# Side-chain swaps in a minibinder against a short chain dehydrogenase-like protein

The target is the short chain dehydrogenase-like proteobacteria domain-containing protein from Erythrobacteraceae.

Target sequence: MAEVYSIDDLPAVPLDAAAAFQESHLQPIRDLLSGDAAALVVVLPPAPKDHDDWRRAIARDLGRAFAPKRVNVIARGSDRATGKLVEYLGGAPGITGQYLPTHD

Starting binder sequence: GASKYFSARQIKRKFAKVIEVDPDNFELNNEPTDEEAVAFVRASAKQMKEIFGAKIFAKFSDEDKKEIARAILS

Predicted complex (target, then binder):
């Protein structure tokens, strides 16, 4: 069963969003990944494309740091689409270290 | 193989849509081993049946599955 860590809001500027992620959310994510979960999906709020680089970097770094656990990061869309993607990623043994923006 | 039904690009875009990812922003850039490729398709059987149909998917060999997985994951 995959764990889900949802972040409701982050600063609008990419540098500030990345800093806030590291300061406020990284340790809770490490705590979840230190437990029994085989996988984690991190759900980030929607953001413009200029956030993609830092989001891809944290996804890649988390996937590497906690292998063989699967860690993926998504951008939240509608509740239906987000729920469907989260469910898929929880069971998808070929996908880790990815940043995936939800389609909606 | 699977290319007789859809191109690699079409398979990747259809898969993205099925799992609710923006197909214009779906790039994984992985290089799966043969074993990982087959396991990916097996674990994603529901999605494959949605793309190809249950009858067609049931006929895919391990080689077809590797082709599909590489279209999606690469």
């Amino acid at each position: 069963m995959a764990e889900v860590y949802s972040i409701d809001d982050l600063p609008a500027v990419p540098l500030d969003a990345a800093a806030a992620f590291q300061e406020s959310h990284l340790q809770p994510i490490r705590d979840l990944l230190s437990g029994d979960a085989a996988a984690l999906v991190v759900v980030l709020p929607p953001a413009p494309k200029d956030h993609d680089d830092w989001r891809r970097a944290i996804a890649r770094d988390l996937g590497r740091a906690f292998a063989p656990k699967r860690v993926n990061v998504i951008a939240r869309g509608s509740d239906r689409a987000t729920g469907k993607l989260v469910e898929y990623l929880g069971g998808a043994p070929g996908i880790t270290g990815q940043y995936l923006p939800t389609h909606d | 193989g699977a290319s007789k039904y859809f191109s690699a690009r079409q398979i990747k875009r259809k898969f993205a849509k099925v799992i609710e990812v923006d197909p214009d922003n779906f790039e994984l850039n992985n290089e799966p081993t043969d074993e990982e490729a087959v396991a990916f398709v097996r674990a994603s059987a529901k999605q494959m049946k949605e793309i190809f149909g249950a009858k067609i998917f049931a006929k895919f060999s391990d080689e077809d599955k590797k082709e599909i997985a590489r279209a999606i994951l690469s």

Every structure and change in binding described here is a computed prediction, not a measurement.

## V18Y+I19L+V21K+Q47F

Q: Is V18Y+I19L+V21K+Q47F predicted to be deleterious to binding?

A: Yes, severely. In the starting binder, I19 rests against target L85 and Y88, V21 against target L85 and L100, and Q47 against target Y88, while V18 only grazes target K84. The mutant cannot be placed reliably on the target. Putting a charged lysine between two leucines is a plausible cause, though any of the four swaps could contribute. The starting design remains the running best.

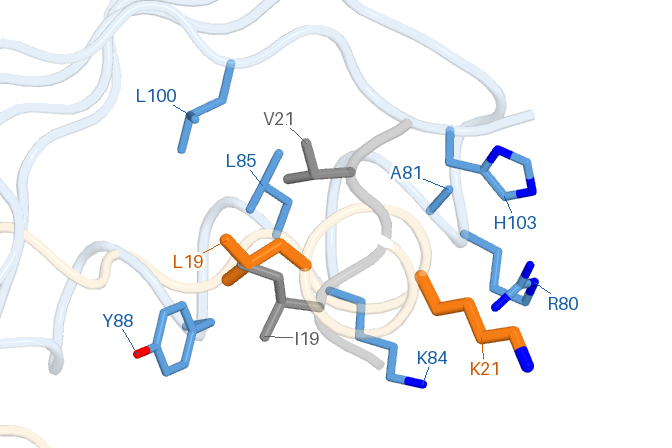
V21K and I19L overlaid on the earlier pose near target L85, Y88 and L100, with old side chains gray, new ones orange and target residues blue. Throughout, dashed lines are the polar contacts of just the one model drawn; only those that persist from model to model count as bonds in the text.

## K4E+V18A+E20G

Q: What's the binding verdict on K4E+V18A+E20G?

A: Unfavorable: weaker predicted binding. Binder K4 and V18 have little to do with the target, but E20, in the loop after the first helix, forms salt bridges with target R80 and K84. Glycine cannot make those, which may explain the loss, although the mutant's pose is uncertain and the swaps are not separated.

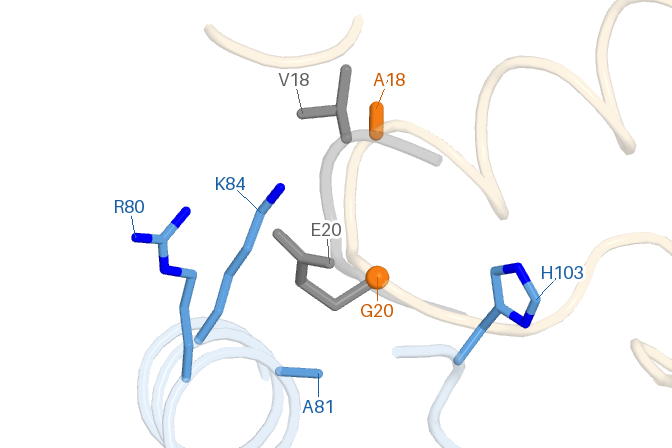
E20G and V18A with target R80, A81, K84 and H103.

## E20D

Q: Does E20D strengthen or weaken the modelled complex?

A: It weakens it. Aspartate keeps the negative charge of binder E20 but is one carbon shorter, so it may reach target R80 and K84 less easily and cover less of target A81. No dependable pose confirms this, but charge alone appears insufficient here.

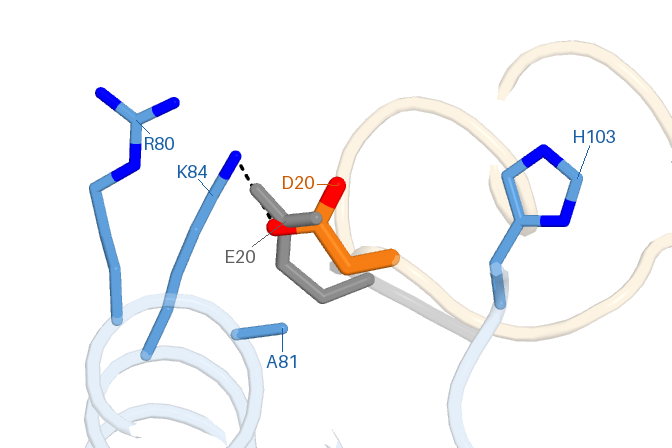
E20D with target R80, A81, K84 and H103.

## F15I+I19M+D22N+F40L

Q: Could you say whether F15I+I19M+D22N+F40L is a favorable change for binding?

A: No, it is predicted to be very unfavorable. Binder F15 and I19 meet target Y88, binder F40 meets target I95, and the backbone of binder D22 hydrogen-bonds to that of target P101. Trading two aromatic rings for smaller side chains may loosen the interface or the binder's own core, but the mutant has no trustworthy pose to show which.

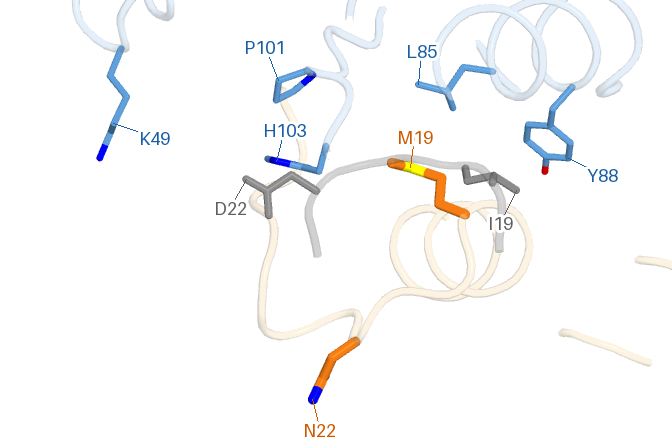
I19M and D22N with target L85, Y88, P101 and H103.

## V21A

Q: Does V21A strengthen how the binder holds onto the target?

A: No, predicted binding gets much weaker. Binder V21 sits in the loop, against target L85 and L100. Alanine offers those leucines less nonpolar surface, and the mutant finds no convincing position. With the rest of the starting sequence unchanged, valine's extra bulk seems to matter.

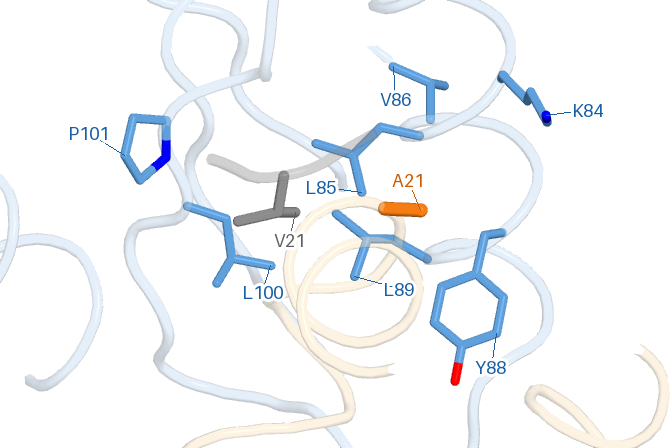
V21A overlaid on the earlier pose near target L85, Y88 and L100.

## D22E+P23L+E27M+L73Q

Q: Verdict on D22E+P23L+E27M+L73Q?

A: Highly detrimental to predicted binding. Binder D22 and P23 lie against target H103, while binder E27 and L73 just brush target Q98 and I95, respectively. Removing proline may slacken the loop, and glutamine makes a nonpolar spot on the fourth helix polar. Both explanations are conjecture, since the new contacts are unresolved.

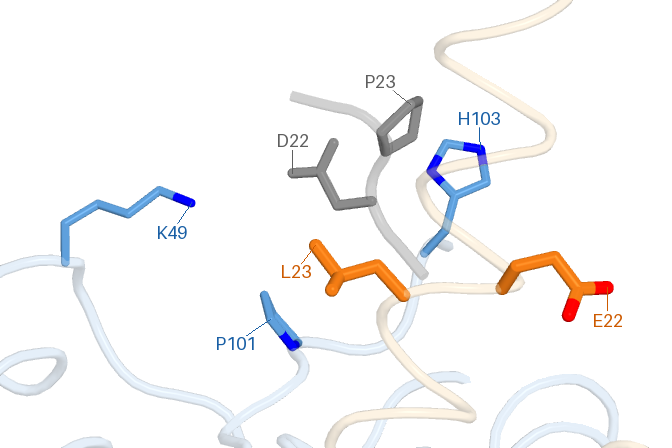
D22E and P23L overlaid on the earlier pose near target K49, P101 and H103.

## E20Y+L28Y+F40Y

Q: Is E20Y+L28Y+F40Y expected to be deleterious to binding?

A: Yes, strongly. The binder gives up the charge that pairs E20 with target R80 and K84. It also gains bulk where L28 meets target Q98, and a hydroxyl where F40 meets nonpolar target I95. Crowding or a buried polar group could add to the cost, but the mutant's placement is too doubtful to tell.

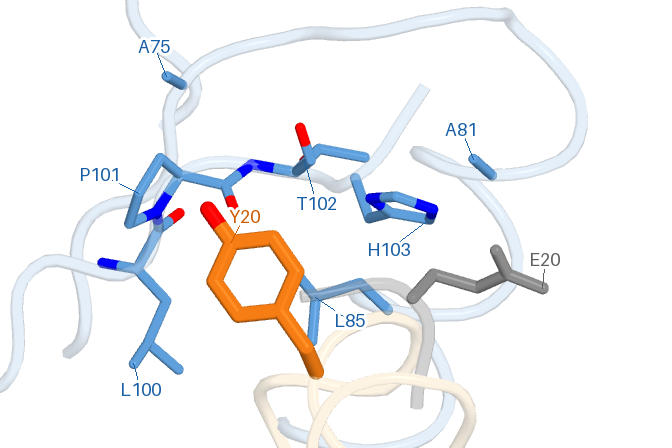
E20Y overlaid on the earlier pose near target A81, L85 and H103.

## E20G+V21A+S44T

Q: What's the binding verdict on E20G+V21A+S44T?

A: Favorable: stronger predicted binding, and this mutant becomes the running best. Binder G20 loses the salt bridges but keeps its backbone hydrogen bond to target H103. Binder A21 retains target L85 but not L100, and binder T44 only skims target Y88, to which serine hydrogen-bonded.

Elsewhere, binder I19 gains a backbone hydrogen bond with target L85, and binder D22 and L28 settle against target P101 and L100. Binder F40 and Q47 lose their packing with target I95 and Y88.

V21A hurts alone and E20G belongs to an earlier losing mutant, so context matters. Perhaps two small neighbors together let the loop's backbone sit closer, though S44T may also contribute.

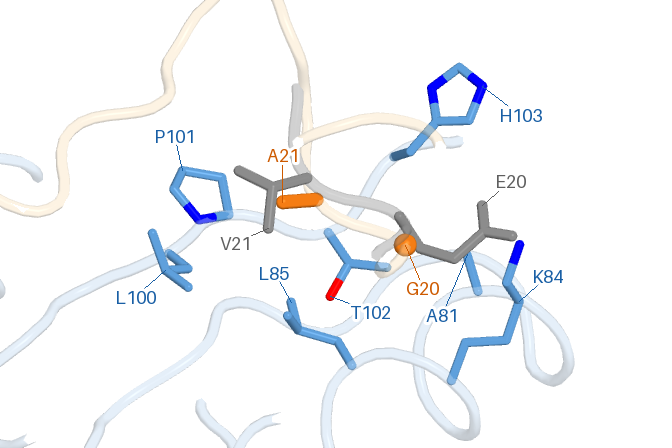
E20G and V21A with target K84, L85, L100 and H103.

## L73W

Q: Does L73W strengthen or weaken the predicted complex?

A: It strengthens it greatly, and W73 joins the running best. On the binder's fourth helix, leucine hardly reaches target I95, whereas tryptophan's broad ring lies against it. Binder F40 also regains its contact with that isoleucine, suggesting a better-filled hydrophobic cluster. In the loop, binder N29 gains hydrogen bonds to target G97 and Q98, while binder L28 loses a backbone bond to target Q98.

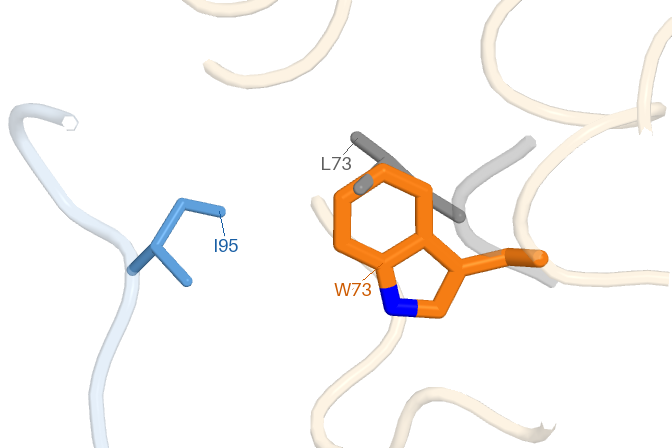
L73W with target I95.

## K17A+N25D+E27T

Q: Could you say whether K17A+N25D+E27T is a favorable change?

A: No, it is unfavorable for computed binding. Binder N25 hydrogen-bonds to target D52 and R56. Aspartate makes a salt bridge with that arginine but brings a like charge close to target D52. Binder T27 loses glutamate's salt bridge to target R56, and position 17 stays marginal. Repulsion and the lost pairing may together outweigh the new one.

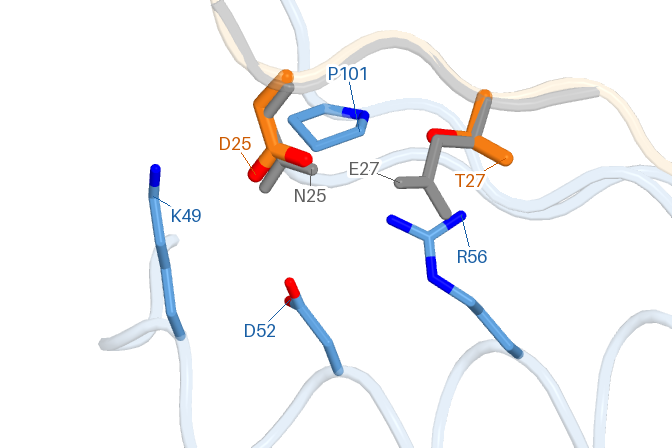
N25D and E27T with target D52, R56 and P101.

## G20R+E27W+N29Q

Q: Does G20R+E27W+N29Q strengthen the binder's hold on the target?

A: No, modelled binding gets far weaker. In the running best, binder G20 bonds to the backbone of target H103, binder E27 pairs with target R56, and binder N29 hydrogen-bonds to target G97 and Q98. All three replacements are larger and may disturb the loop's fit, but no reliable pose emerges to single one out.

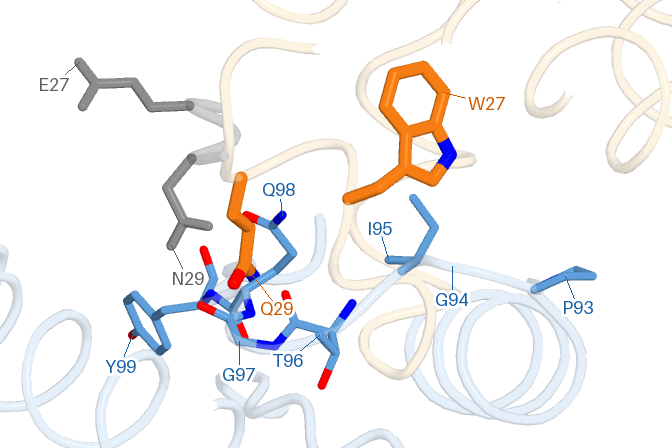
E27W and N29Q overlaid on the earlier pose near target T96, G97, Q98 and Y99.

## E27P

Q: Verdict on E27P?

A: Very detrimental, by prediction. The binder loses its salt bridge from position 27 to target R56, and nearby binder N29 loses hydrogen bonds to target G97 and Q98. Proline restricts the backbone as well as removing the charge, so it probably bends this stretch out of alignment. A new contact between binder F40 and target Y88 does not compensate.

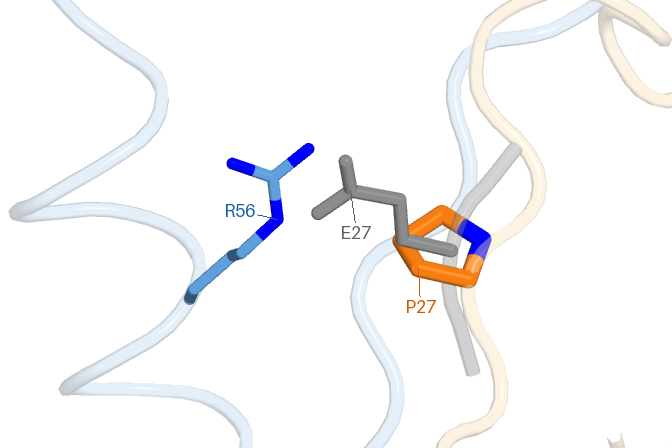
E27P with target R56.

## L28M

Q: Is L28M predicted to be deleterious to binding?

A: No, it is about neutral, and the running best keeps leucine. Either side chain leans on target Q98, as might be expected from their similar size and nonpolar character. Binder N30 picks up a hydrogen bond to the backbone of target T96, without evident benefit.

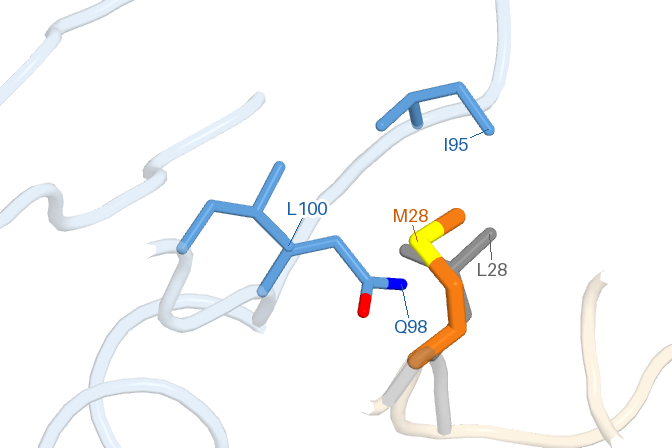
L28M with target I95, Q98 and L100.

## D22E+N25T+E27L+Q47R

Q: What's the binding verdict on D22E+N25T+E27L+Q47R?

A: Unfavorable: much weaker predicted binding. Leucine cannot reproduce the salt bridge from binder E27 to target R56, and threonine may miss the hydrogen bonds from binder N25 to target D52 and R56. The other swaps alter residues touching target P101 and Y88. With the mutant's position uncertain, the blame cannot be divided.

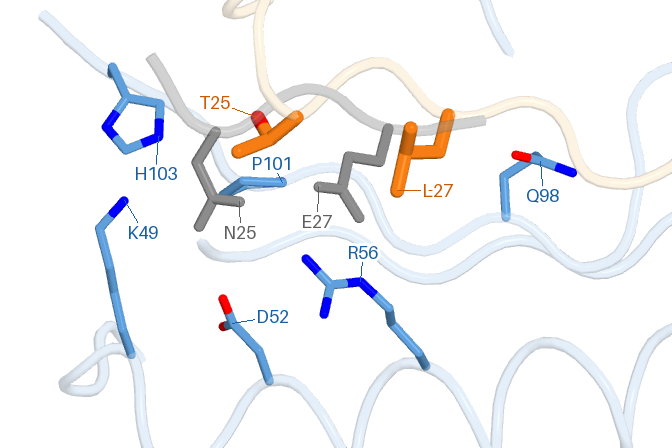
N25T and E27L with target D52, R56, Q98 and P101.

## G20H

Q: Does G20H strengthen or weaken the computed complex?

A: It weakens it sharply. Histidine keeps the backbone bond to target H103 and adds contact with target K84, but its neighbors suffer. Binder V18 and I19 lose backbone hydrogen bonds to target K84 and L85, and binder A21 comes off target L85. The added side chain seems to prop this segment away from the target's helix.

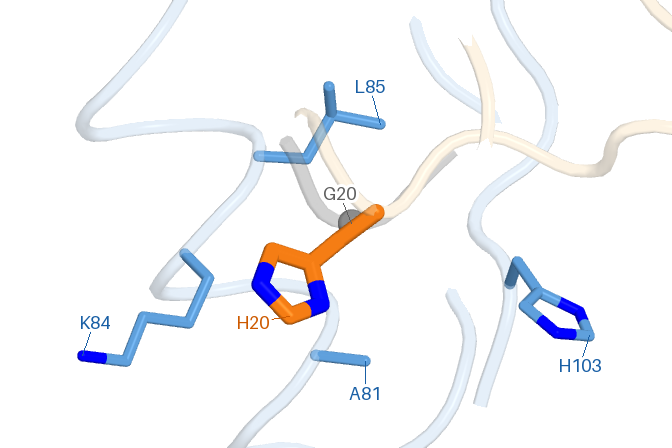
G20H with target A81, K84, L85 and H103.

## K17E+V18A+N29D+K66R

Q: Could you say whether K17E+V18A+N29D+K66R is a favorable change?

A: Yes, it is favorable for predicted binding, and all four swaps enter the running best. Binder D29 forms a salt bridge with target R60, which asparagine merely lay against. It keeps the backbone hydrogen bond to target Q98 but gives up its other hydrogen bonds. Binder E17 and A18 only graze the target, with position 18 losing its backbone bond to target K84, and binder R66 makes no lasting contact. The new charge pair is a plausible contributor, but no mutant isolates it.

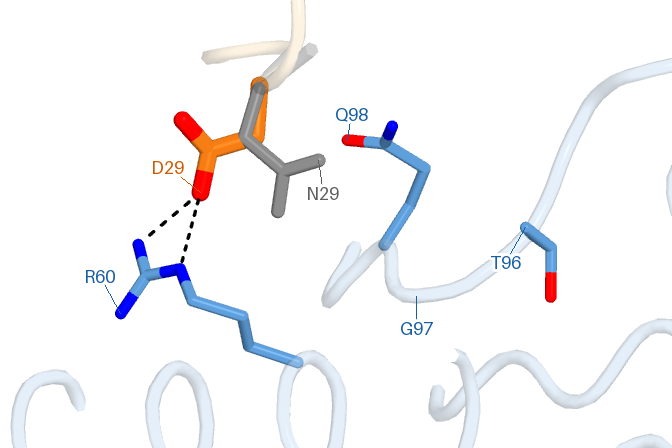
N29D with target R60, T96, G97 and Q98.

## The overall best design

The best design carries K17E+V18A+E20G+V21A+N29D+S44T+K66R+L73W. It is predicted to bind far better than the start, and its interface is modelled with confidence.

Its sequence: GASKYFSARQIKRKFAEAIGADPDNFELDNEPTDEEAVAFVRATAKQMKEIFGAKIFAKFSDEDKREIARAIWS

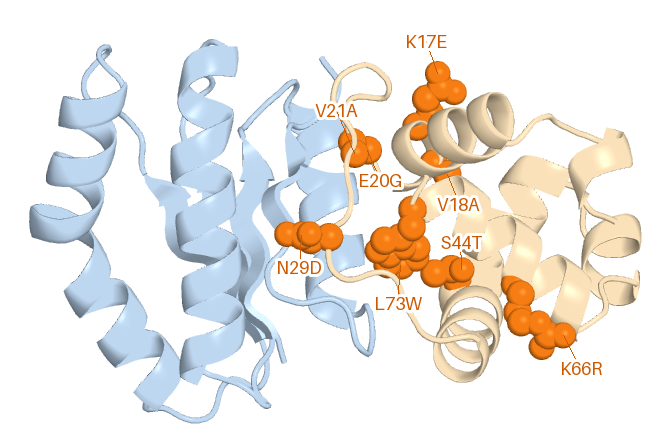
The whole final complex, with the target pale blue, the binder pale orange and side chains that differ from the start as orange spheres.

## What this target wants from a binder

The predictions favor largely nonpolar cover for target L85, Y88, I95 and L100. Binder F15, I19, T44 and Q47 surround target Y88, binder I19 and A21 meet target L85, and binder F26 and L28 meet target L100. Methionine serves about as well as leucine at binder position 28. Target I95 takes the aromatic rings of binder F40 and W73, and that tryptophan is the clearest gain from a single swap.

They also favor a binder backbone that can hydrogen-bond to the target's, from positions 19, 20 and 22 to target L85, H103 and P101. Small G20 and A21 suit this when introduced together with T44, although alanine alone does not. Further along the loop, the preferred binder has neutral N25 beside target D52, keeps acidic E27, which can pair with target R56, and places acidic D29 against target R60.

The predictions argue against replacing binder G20 with a bulky residue or putting proline at position 27. Less certainly, because the swaps come in groups, they disfavor lysine at binder position 21, an acid at 25 and loss of the charge at 27. An added side-chain contact appears to be a poor trade when it costs the neighboring residues their backbone hydrogen bonds.